The target is a bacterial L-2-amino-thiazoline-4-carboxylic acid hydrolase.

Target sequence: MVEEQVSGEKAVENVLIMAERLAFLHYAFAKTLEDALPKETAETLIRSAIEKYGQLAAESVMENLKQQGLKPTLKNFKYGKDLPSMGWKFVPMEMPADKPEGKISKITYCPMAEAWKKLGPDGVRLGKRYCQIDQEKYKAYGKGYKCFHDRNTMDGDDCCVIRVELNGQEEREK

Starting minibinder: MAIQLSPKDREILESEAAQVLWFDGPSPEGVEAIRKASPEDLAELMQQFNAGKAAEFEAVLERILRKAQ

Co-folded model of the target and the binder:
């Protein structure tokens, strides 16, 4: 076989392009709702859309795990083919000693957040609504999982910190 | 046929492997082993991960960890 390789740089570029388009699509729907409806109604619909989106993401992860014969544990989440993180920048971070068992991620570059920031204050405000997807997908993935955005660059922080913990409950399908 | 990695492609692949391990509660040993891994082992590690072959991924990871000792 004549091997044609996609360089790592080209693969990252392609993911970054799609991440920007996803961010813009969210903004387009959110802004359209906000412009067409009373503010409270628009906020409710945006929240509901992200809740459903998070549920669909979790369902896709669980189906992919089932096809591999894997249980839907926190360890196995990465095997369920959630949104590719290629192009995001992660920095090692340990779970703080005073927090429950779980997982933590520190992100210093999010291409979706950068896309929303380019759209100005409305982009930041409406784009941040999308970040709730993390809470919704882990909630749908397992009853005992709680997800927190301890820091968010769209709040002015220098990074995002996303923490998932069990809050004292056992994994359901262990 | 051996896979050649440019320095930039190696950096990206290392970052992706480290990100995958960080979602599991990463260890300093795991991060160092990824940094020391041969281009071939690192490429195989991520190939198995991307193909959805969890058992094969874990086997390659264990090999990488042993080699780093």
């Amino acid at each position: 076989m004549v091997e044609e390789q996609v360089s790592g740089e080209k693969a990252v570029e392609n993911v970054l392009i799609m991440a920007e388009r996803l961010a813009f699509l969210h903004y387009a729907f959110a802004k359209t709702l906000e412009d067409a409806l009373p503010k409270e109604t628009a906020e409710t619909l945006i929240r509901s859309a992200i809740e459903k989106y998070g549920q669909l993401a979790a369902e896709s992860v669980m189906e992919n795990l089932k096809q591999q014969g894997l249980k839907p544990t926190l360890k196995n989440f990465k095997y369920g083919k959630d949104l590719p993180s290629m192009g995001w920048k992660f920095v090692p971070m340990e779970m703080p000693a005073d927090k429950p068992e779980g997982k933590i991620s520190k992100i210093t570059y999010c291409p979706m957040a950068e896309a929303w920031k380019k759209l100005g204050p409305d982009g930041v405000r409406l784009g941040k609504r999308y970040c709730q997807i993390d809470q919704e997908k882990y909630k749908a993935y397992g009853k005992g999982y709680k997800c927190f955005h301890d820091r968010n660059t769209m709040d002015g922080d220098d990074c995002c910190v996303i923490r998932v913990e069990l809050n004292g409950q056992e994994e359901r399908e262990k | 046929m051996a896979i050649q990695l440019s320095p930039k492609d190696r950096e990206i692949l290392e970052s992706e492997a480290a990100q995958v391990l960080w979602f599991d509660g990463p260890s300093p040993e795991g991060v160092e082993a990824i940094r020391k891994a041969s281009p071939e082992d690192l490429a195989e590690l991520m190939q198995q991960f991307n193909a959805g072959k969890a058992a094969e991924f874990e086997a390659v990871l264990e090999r990488i960890l042993r080699k780093a000792q």

All structures and changes in binding described here are computed, and none has been checked by experiment.

## Variant 1

The binder's Met1 grazes target Glu3, while Phe57 and Glu58 in helix 4 rest on target Tyr79, Glu58 with a hydrogen bond. What do Met1→Leu, Phe57→Leu and Glu58→Met do?

Result: The variant is predicted to bind worse than the start, and no reliable complex emerges. Losing an aromatic ring and a hydrogen-bond partner beside Tyr79 may contribute.

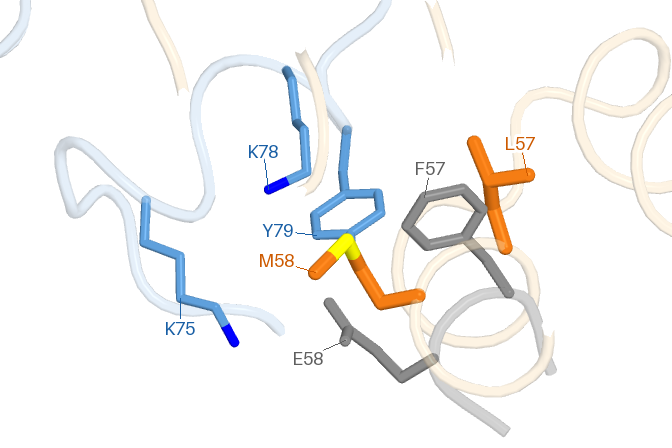
Glu58→Met and Phe57→Leu overlaid on the earlier pose near target Lys75, Lys78 and Tyr79, with old side chains gray, new ones orange and target residues blue. Dashes in these pictures mark polar contacts in a single prediction; the text goes by what most predictions agree on, which may be fewer bonds.

## Variant 2

In binder helix 1, Asp9 touches target Ser7 and hydrogen-bonds to the Gly8 backbone, Ile12 meets target Gly8, Glu9 and Val12, and Val20 meets target Lys78. How do Asp9→Ser, Ile12→Leu and Val20→Leu fare?

Result: The set is predicted to be neutral and is not kept. Ser9 only brushes target Glu4, but the leucines preserve most of the old packing, which may suffice.

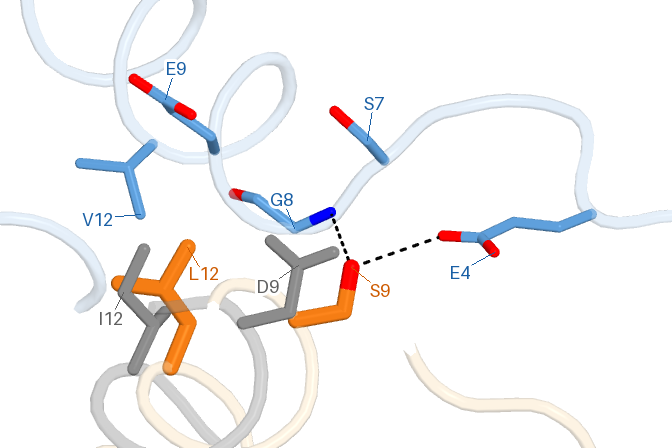
Ile12→Leu and Asp9→Ser beside target Glu4, Ser7, Gly8, Glu9 and Val12.

## Variant 3

Binder Asp9 contacts target Ser7 and Gly8, Phe49 in helix 3 lies against target Lys78 and Tyr79, and Phe57 shares that tyrosine. What follows from Asp9→Met, Phe49→Val and Phe57→Tyr?

Result: The predicted effect is positive, making this the best design so far. Met9 covers target Gly8 and Glu9, and both Val49 and Tyr57 meet Lys78 and Tyr79. The binder shifts, its Ser6 hydrogen-bonding to target Glu9 and its Glu11 pairing with target Lys89. Removing a negative charge near Glu9 may help, though no replacement can be credited alone.

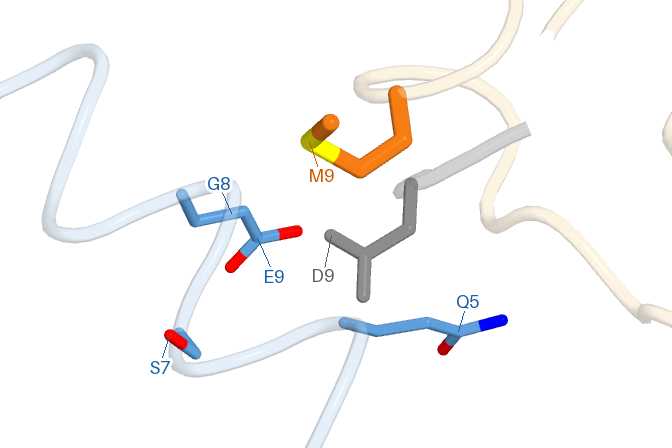
Asp9→Met beside target Gln5, Ser7, Gly8 and Glu9.

## Variant 4

Binder Glu11, in helix 1, forms a salt bridge with target Lys89. Does shortening it through Glu11→Asp matter?

Result: Predicted binding is about the same, and Glu11 stays. Aspartate keeps the bridge, suggesting that either acid can reach.

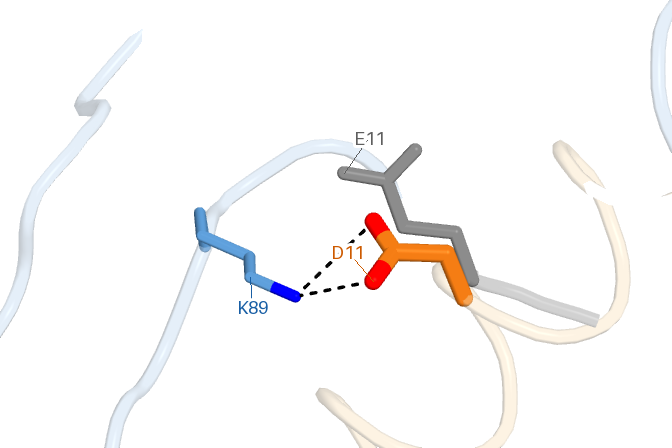
Glu11→Asp beside target Lys89.

## Variant 5

Binder loop residue Leu5 skims target Gln5, Phe23 in helix 1 nestles among target Leu74, Lys75, Phe77 and Lys78, and Tyr57 meets target Lys78 and Tyr79. What happens with Leu5→Ala, Phe23→Leu and Tyr57→Asn?

Result: This variant is predicted to bind far worse and cannot be placed reliably. Removing both aromatic rings probably strips packing from around Lys78.

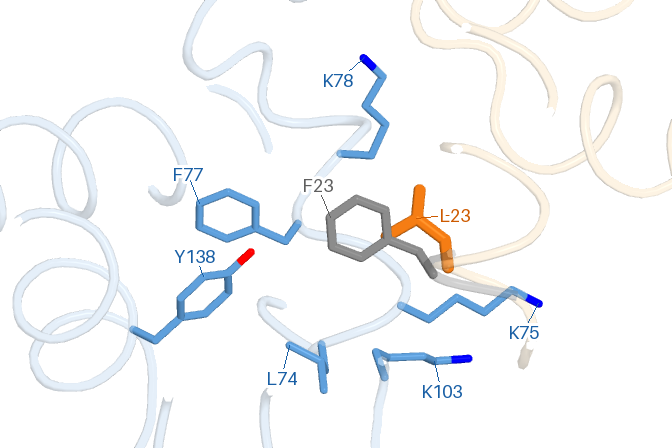
Phe23→Leu near target Leu74, Lys75, Phe77 and Lys78.

## Variant 6

Binder Glu11 and Glu58 form salt bridges with target Lys89 and Lys75 respectively, and Val49 touches target Lys78 and Tyr79. What comes of Glu11→Asp, Val49→Leu and Glu58→Ala?

Result: The combination is predicted to be deleterious, with the binder's position uncertain. Since Asp11 alone is tolerated, the bulkier leucine or the missing Glu58 charge is the likelier cause.

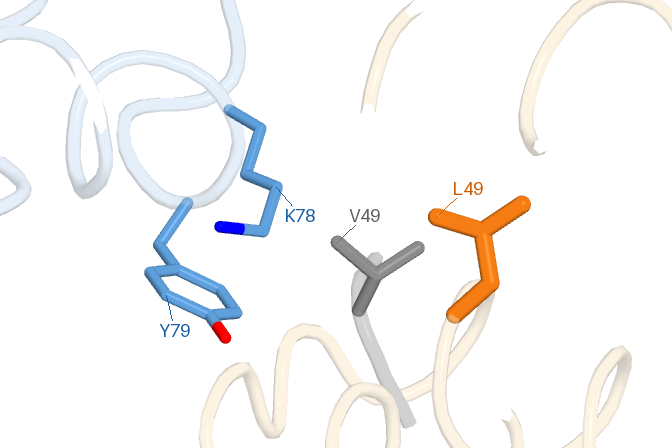
Val49→Leu overlaid on the earlier pose beside target Lys78 and Tyr79.

## Variant 7

Asp24 ends binder helix 1 and forms a salt bridge with target Lys78. What does Asp24→Asn do?

Result: The predicted effect is negative, and no dependable pose is found. Asparagine is similar in size but uncharged, so the charge probably matters.

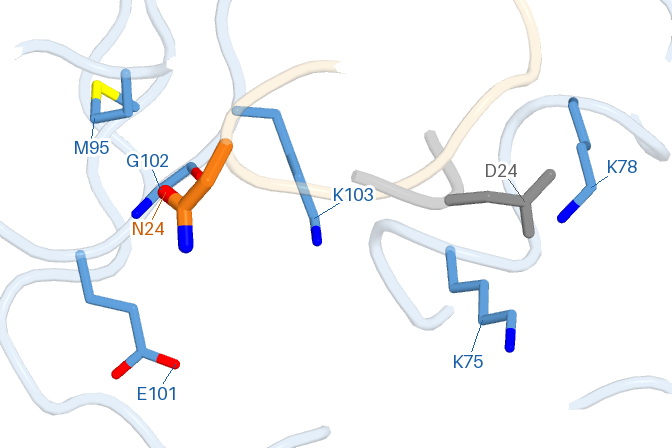
Asp24→Asn overlaid on the earlier pose near target Lys75, Lys78 and Lys103.

## Variant 8

Trp22 in binder helix 1 contacts target Lys103, Ile104, Ser105, Tyr138 and Val164, and hydrogen-bonds to the Ile104 backbone. How does Trp22→Met fare?

Result: It is predicted to bind far better and becomes the best design so far. Met22 lies against target Pro92 and Ile104. Binder Glu16, Phe23 and Pro26 gain packing with target Ser85, Lys103 and Met95 respectively, although the Glu58 salt bridge goes. A slimmer, flexible side chain may let its neighbors settle closer.

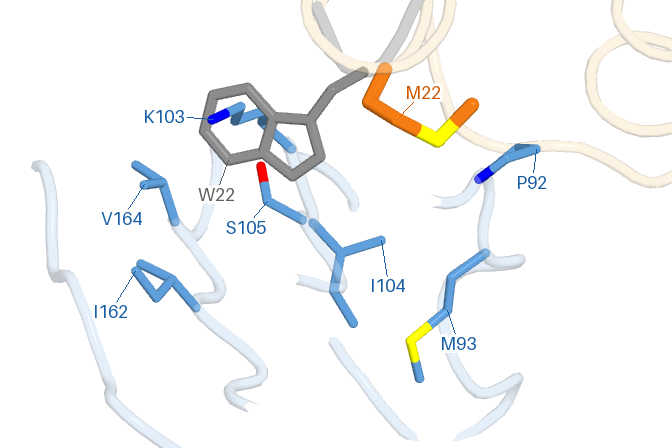
Trp22→Met near target Pro92, Lys103, Ile104 and Ser105.

## Variant 9

Binder Tyr57 now leans on target Lys78. What is the effect of Tyr57→Met?

Result: The replacement is predicted to be strongly deleterious. Met57 touches target Tyr79 instead, and binder Val49 loses both Lys78 and Tyr79. The flat ring may brace this whole patch against the lysine's hydrocarbon stem.

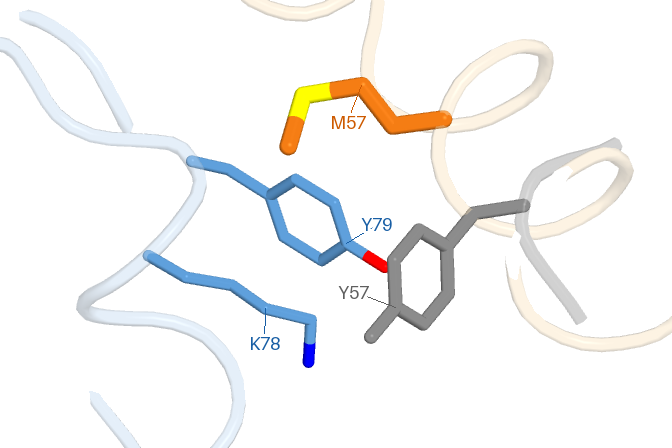
Tyr57→Met beside target Lys78 and Tyr79.

## Variant 10

Ser15 in binder helix 1 hydrogen-bonds to the backbone of target Trp88 and Phe90. What does Ser15→Asp bring?

Result: The variant is predicted to bind worse. Asp15 trades those bonds for a salt bridge with target Lys89, and binder Ala18 leaves target Phe90. A small hydroxyl that can both donate and accept hydrogen bonds seems to suit this backbone better.

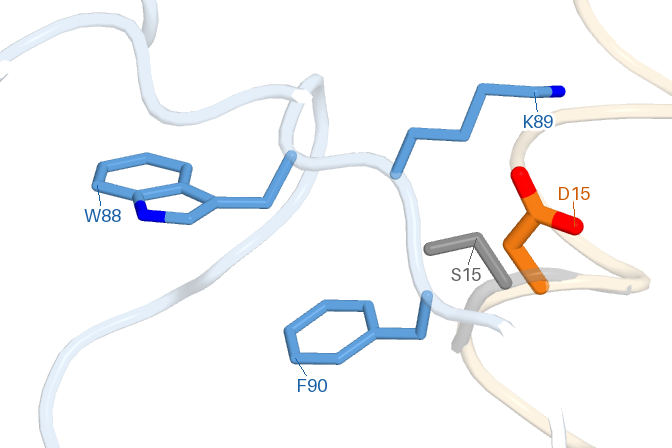
Ser15→Asp beside target Trp88, Lys89 and Phe90.

## Variant 11

Gly25, in the loop after binder helix 1, lightly contacts target Gly102. How does Gly25→Gln affect things?

Result: The replacement is predicted to be beneficial and joins the best design so far. Gln25 has no consistent partner on the target, though binder Met22 gains target Met93. The contacts do not clearly explain the gain, which might come from an altered loop shape.

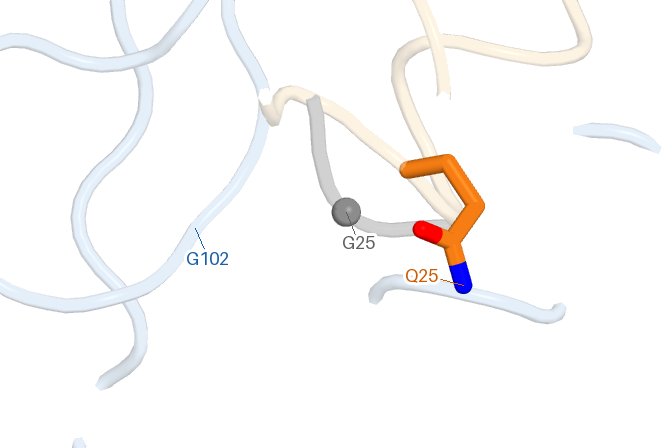
Gly25→Gln near target Gly102.

## Variant 12

Val20 in binder helix 1 only just reaches target Lys78. What happens with Val20→Asp?

Result: The predicted effect is strongly negative. Asp20 touches Lys78 without forming a salt bridge, and the binder shifts, its Ser15 losing the bond to target Trp88 and its Ala18 leaving target Phe90 and Pro92. Partly burying an unpaired charge may be the cost.

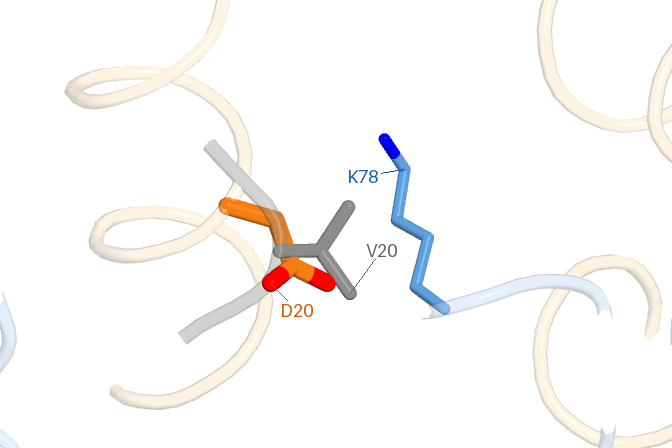
Val20→Asp beside target Lys78.

## Variant 13

Glu16 in binder helix 1 hydrogen-bonds to target Ser85 and the Met86 backbone. Binder Phe23 sits among target Leu74, Phe77, Lys78 and Lys103, and Tyr57 against target Lys78 and Tyr79. What do Glu16→Ala, Phe23→Tyr and Tyr57→Glu do?

Result: The variant is predicted to bind much worse, with no trustworthy pose. Lost hydrogen bonds, a hydroxyl in a greasy site and a missing ring could each contribute.

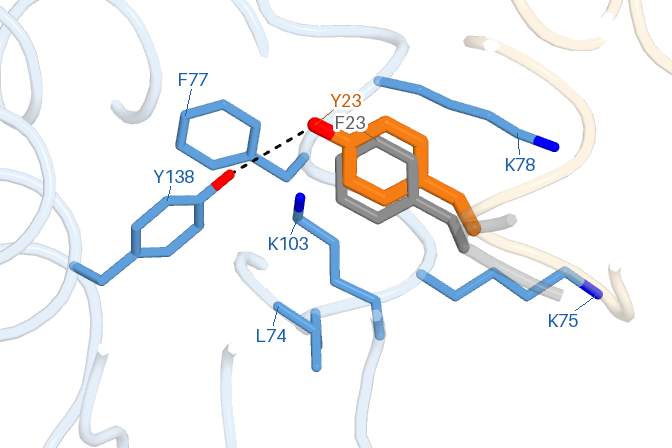
Phe23→Tyr near target Leu74, Phe77, Lys78 and Lys103.

## Variant 14

Binder Met9 covers target Gly8 and Glu9, Glu16 bonds to target Ser85 and Met86, and Met22 rests on target Pro92 and Met93. How do Met9→Asp, Glu16→Gln and Met22→Trp fare?

Result: Together they are predicted to be highly deleterious. Asp9 hydrogen-bonds to the target backbone and Trp22 to target Ile104 and Ser105, while Gln16 retains only packing with Met86. Given variant 8, tryptophan probably explains part of the loss despite its extra bonds.

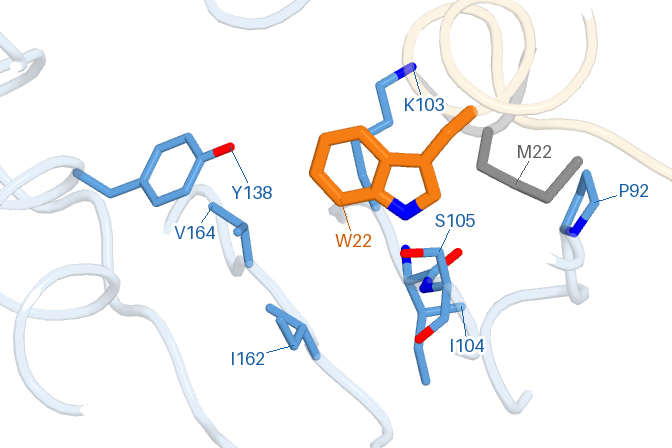
Met22→Trp near target Pro92, Lys103, Ile104 and Ser105.

## Variant 15

Binder Ile12 touches target Val12, while binder Phe23 and Tyr57 both press on the patch around target Lys78. What follows from Ile12→Arg, Phe23→Leu and Tyr57→Val?

Result: Far worse binding is predicted, and the complex is poorly defined. Plausibly, the smaller side chains underfill that patch and arginine suits the nonpolar Val12 badly.

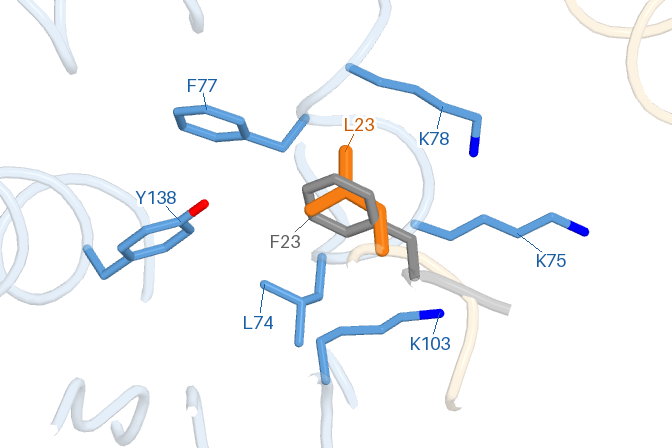
Phe23→Leu with target Leu74, Phe77, Lys78 and Lys103.

## Variant 16

Val31 in binder helix 2 sits against target Pro92 and Met93. What does Val31→Leu change?

Result: The predicted effect is large and negative. Leu31 keeps only Pro92, and binder Pro26 loses its backbone hydrogen bond with target Met95. The longer side chain may push the neighboring loop away.

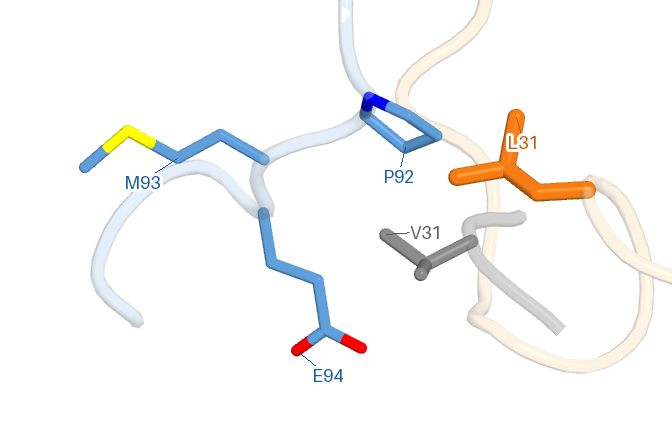
Val31→Leu beside target Pro92, Met93 and Glu94.

## Variant 17

Binder Phe23 contacts target Leu74, Phe77, Lys78 and Lys103. What does Phe23→Leu do on its own?

Result: The variant is predicted to bind far worse. Leu23 keeps the lysines but misses Leu74 and Phe77, and binder Val49 loses target Tyr79. The ring appears necessary to reach the hydrophobic residues, which may also help explain variants 5 and 15.

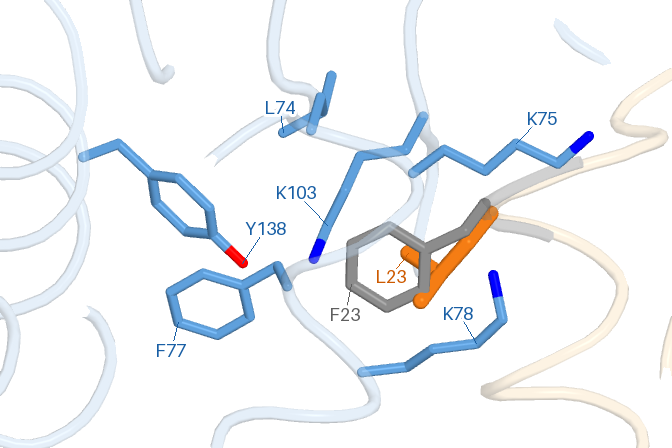
Phe23→Leu beside target Leu74, Phe77, Lys78 and Lys103.

## What the predictions favor

The best design overall is variant 11, which carries Asp9→Met, Trp22→Met, Gly25→Gln, Phe49→Val and Phe57→Tyr and is predicted to bind far better than the start.

Final sequence: MAIQLSPKMREILESEAAQVLMFDQPSPEGVEAIRKASPEDLAELMQQVNAGKAAEYEAVLERILRKAQ

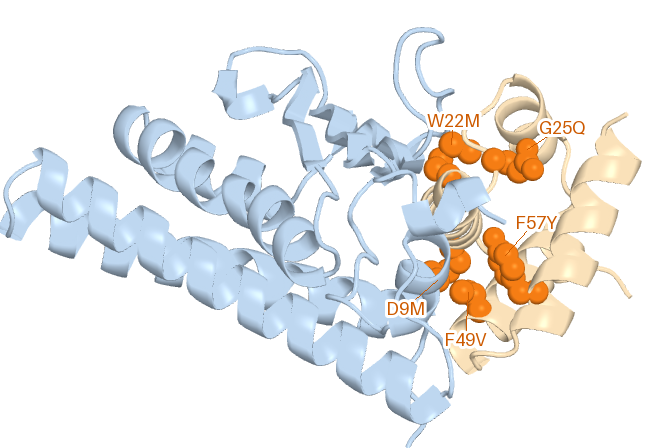
The final complex, with the target pale blue, the binder pale orange and side chains that differ from the start as orange spheres.

Binder helix 1 carries most of the modelled interface. Around target Lys78, the predictions favor aromatic rings, with binder Phe23 reaching target Leu74 and Phe77, and binder Tyr57 and Val49 covering target Tyr79. At target Pro92 and Met93, they favor a flexible methionine at binder position 22 and a compact valine at 31. Glutamine is preferred to glycine at 25, for unclear reasons.

The favored polar contacts are binder Ser15 to the target backbone, Asp24 to target Lys78, and either acid at 11 to target Lys89. Binder Met9 and Glu16 also belong to the best interface, although neither is tested alone.

The predictions argue against tryptophan at binder position 22, leucine at 31, aspartate at 15 or 20, neutralizing Asp24, and removing the ring at 23 or 57.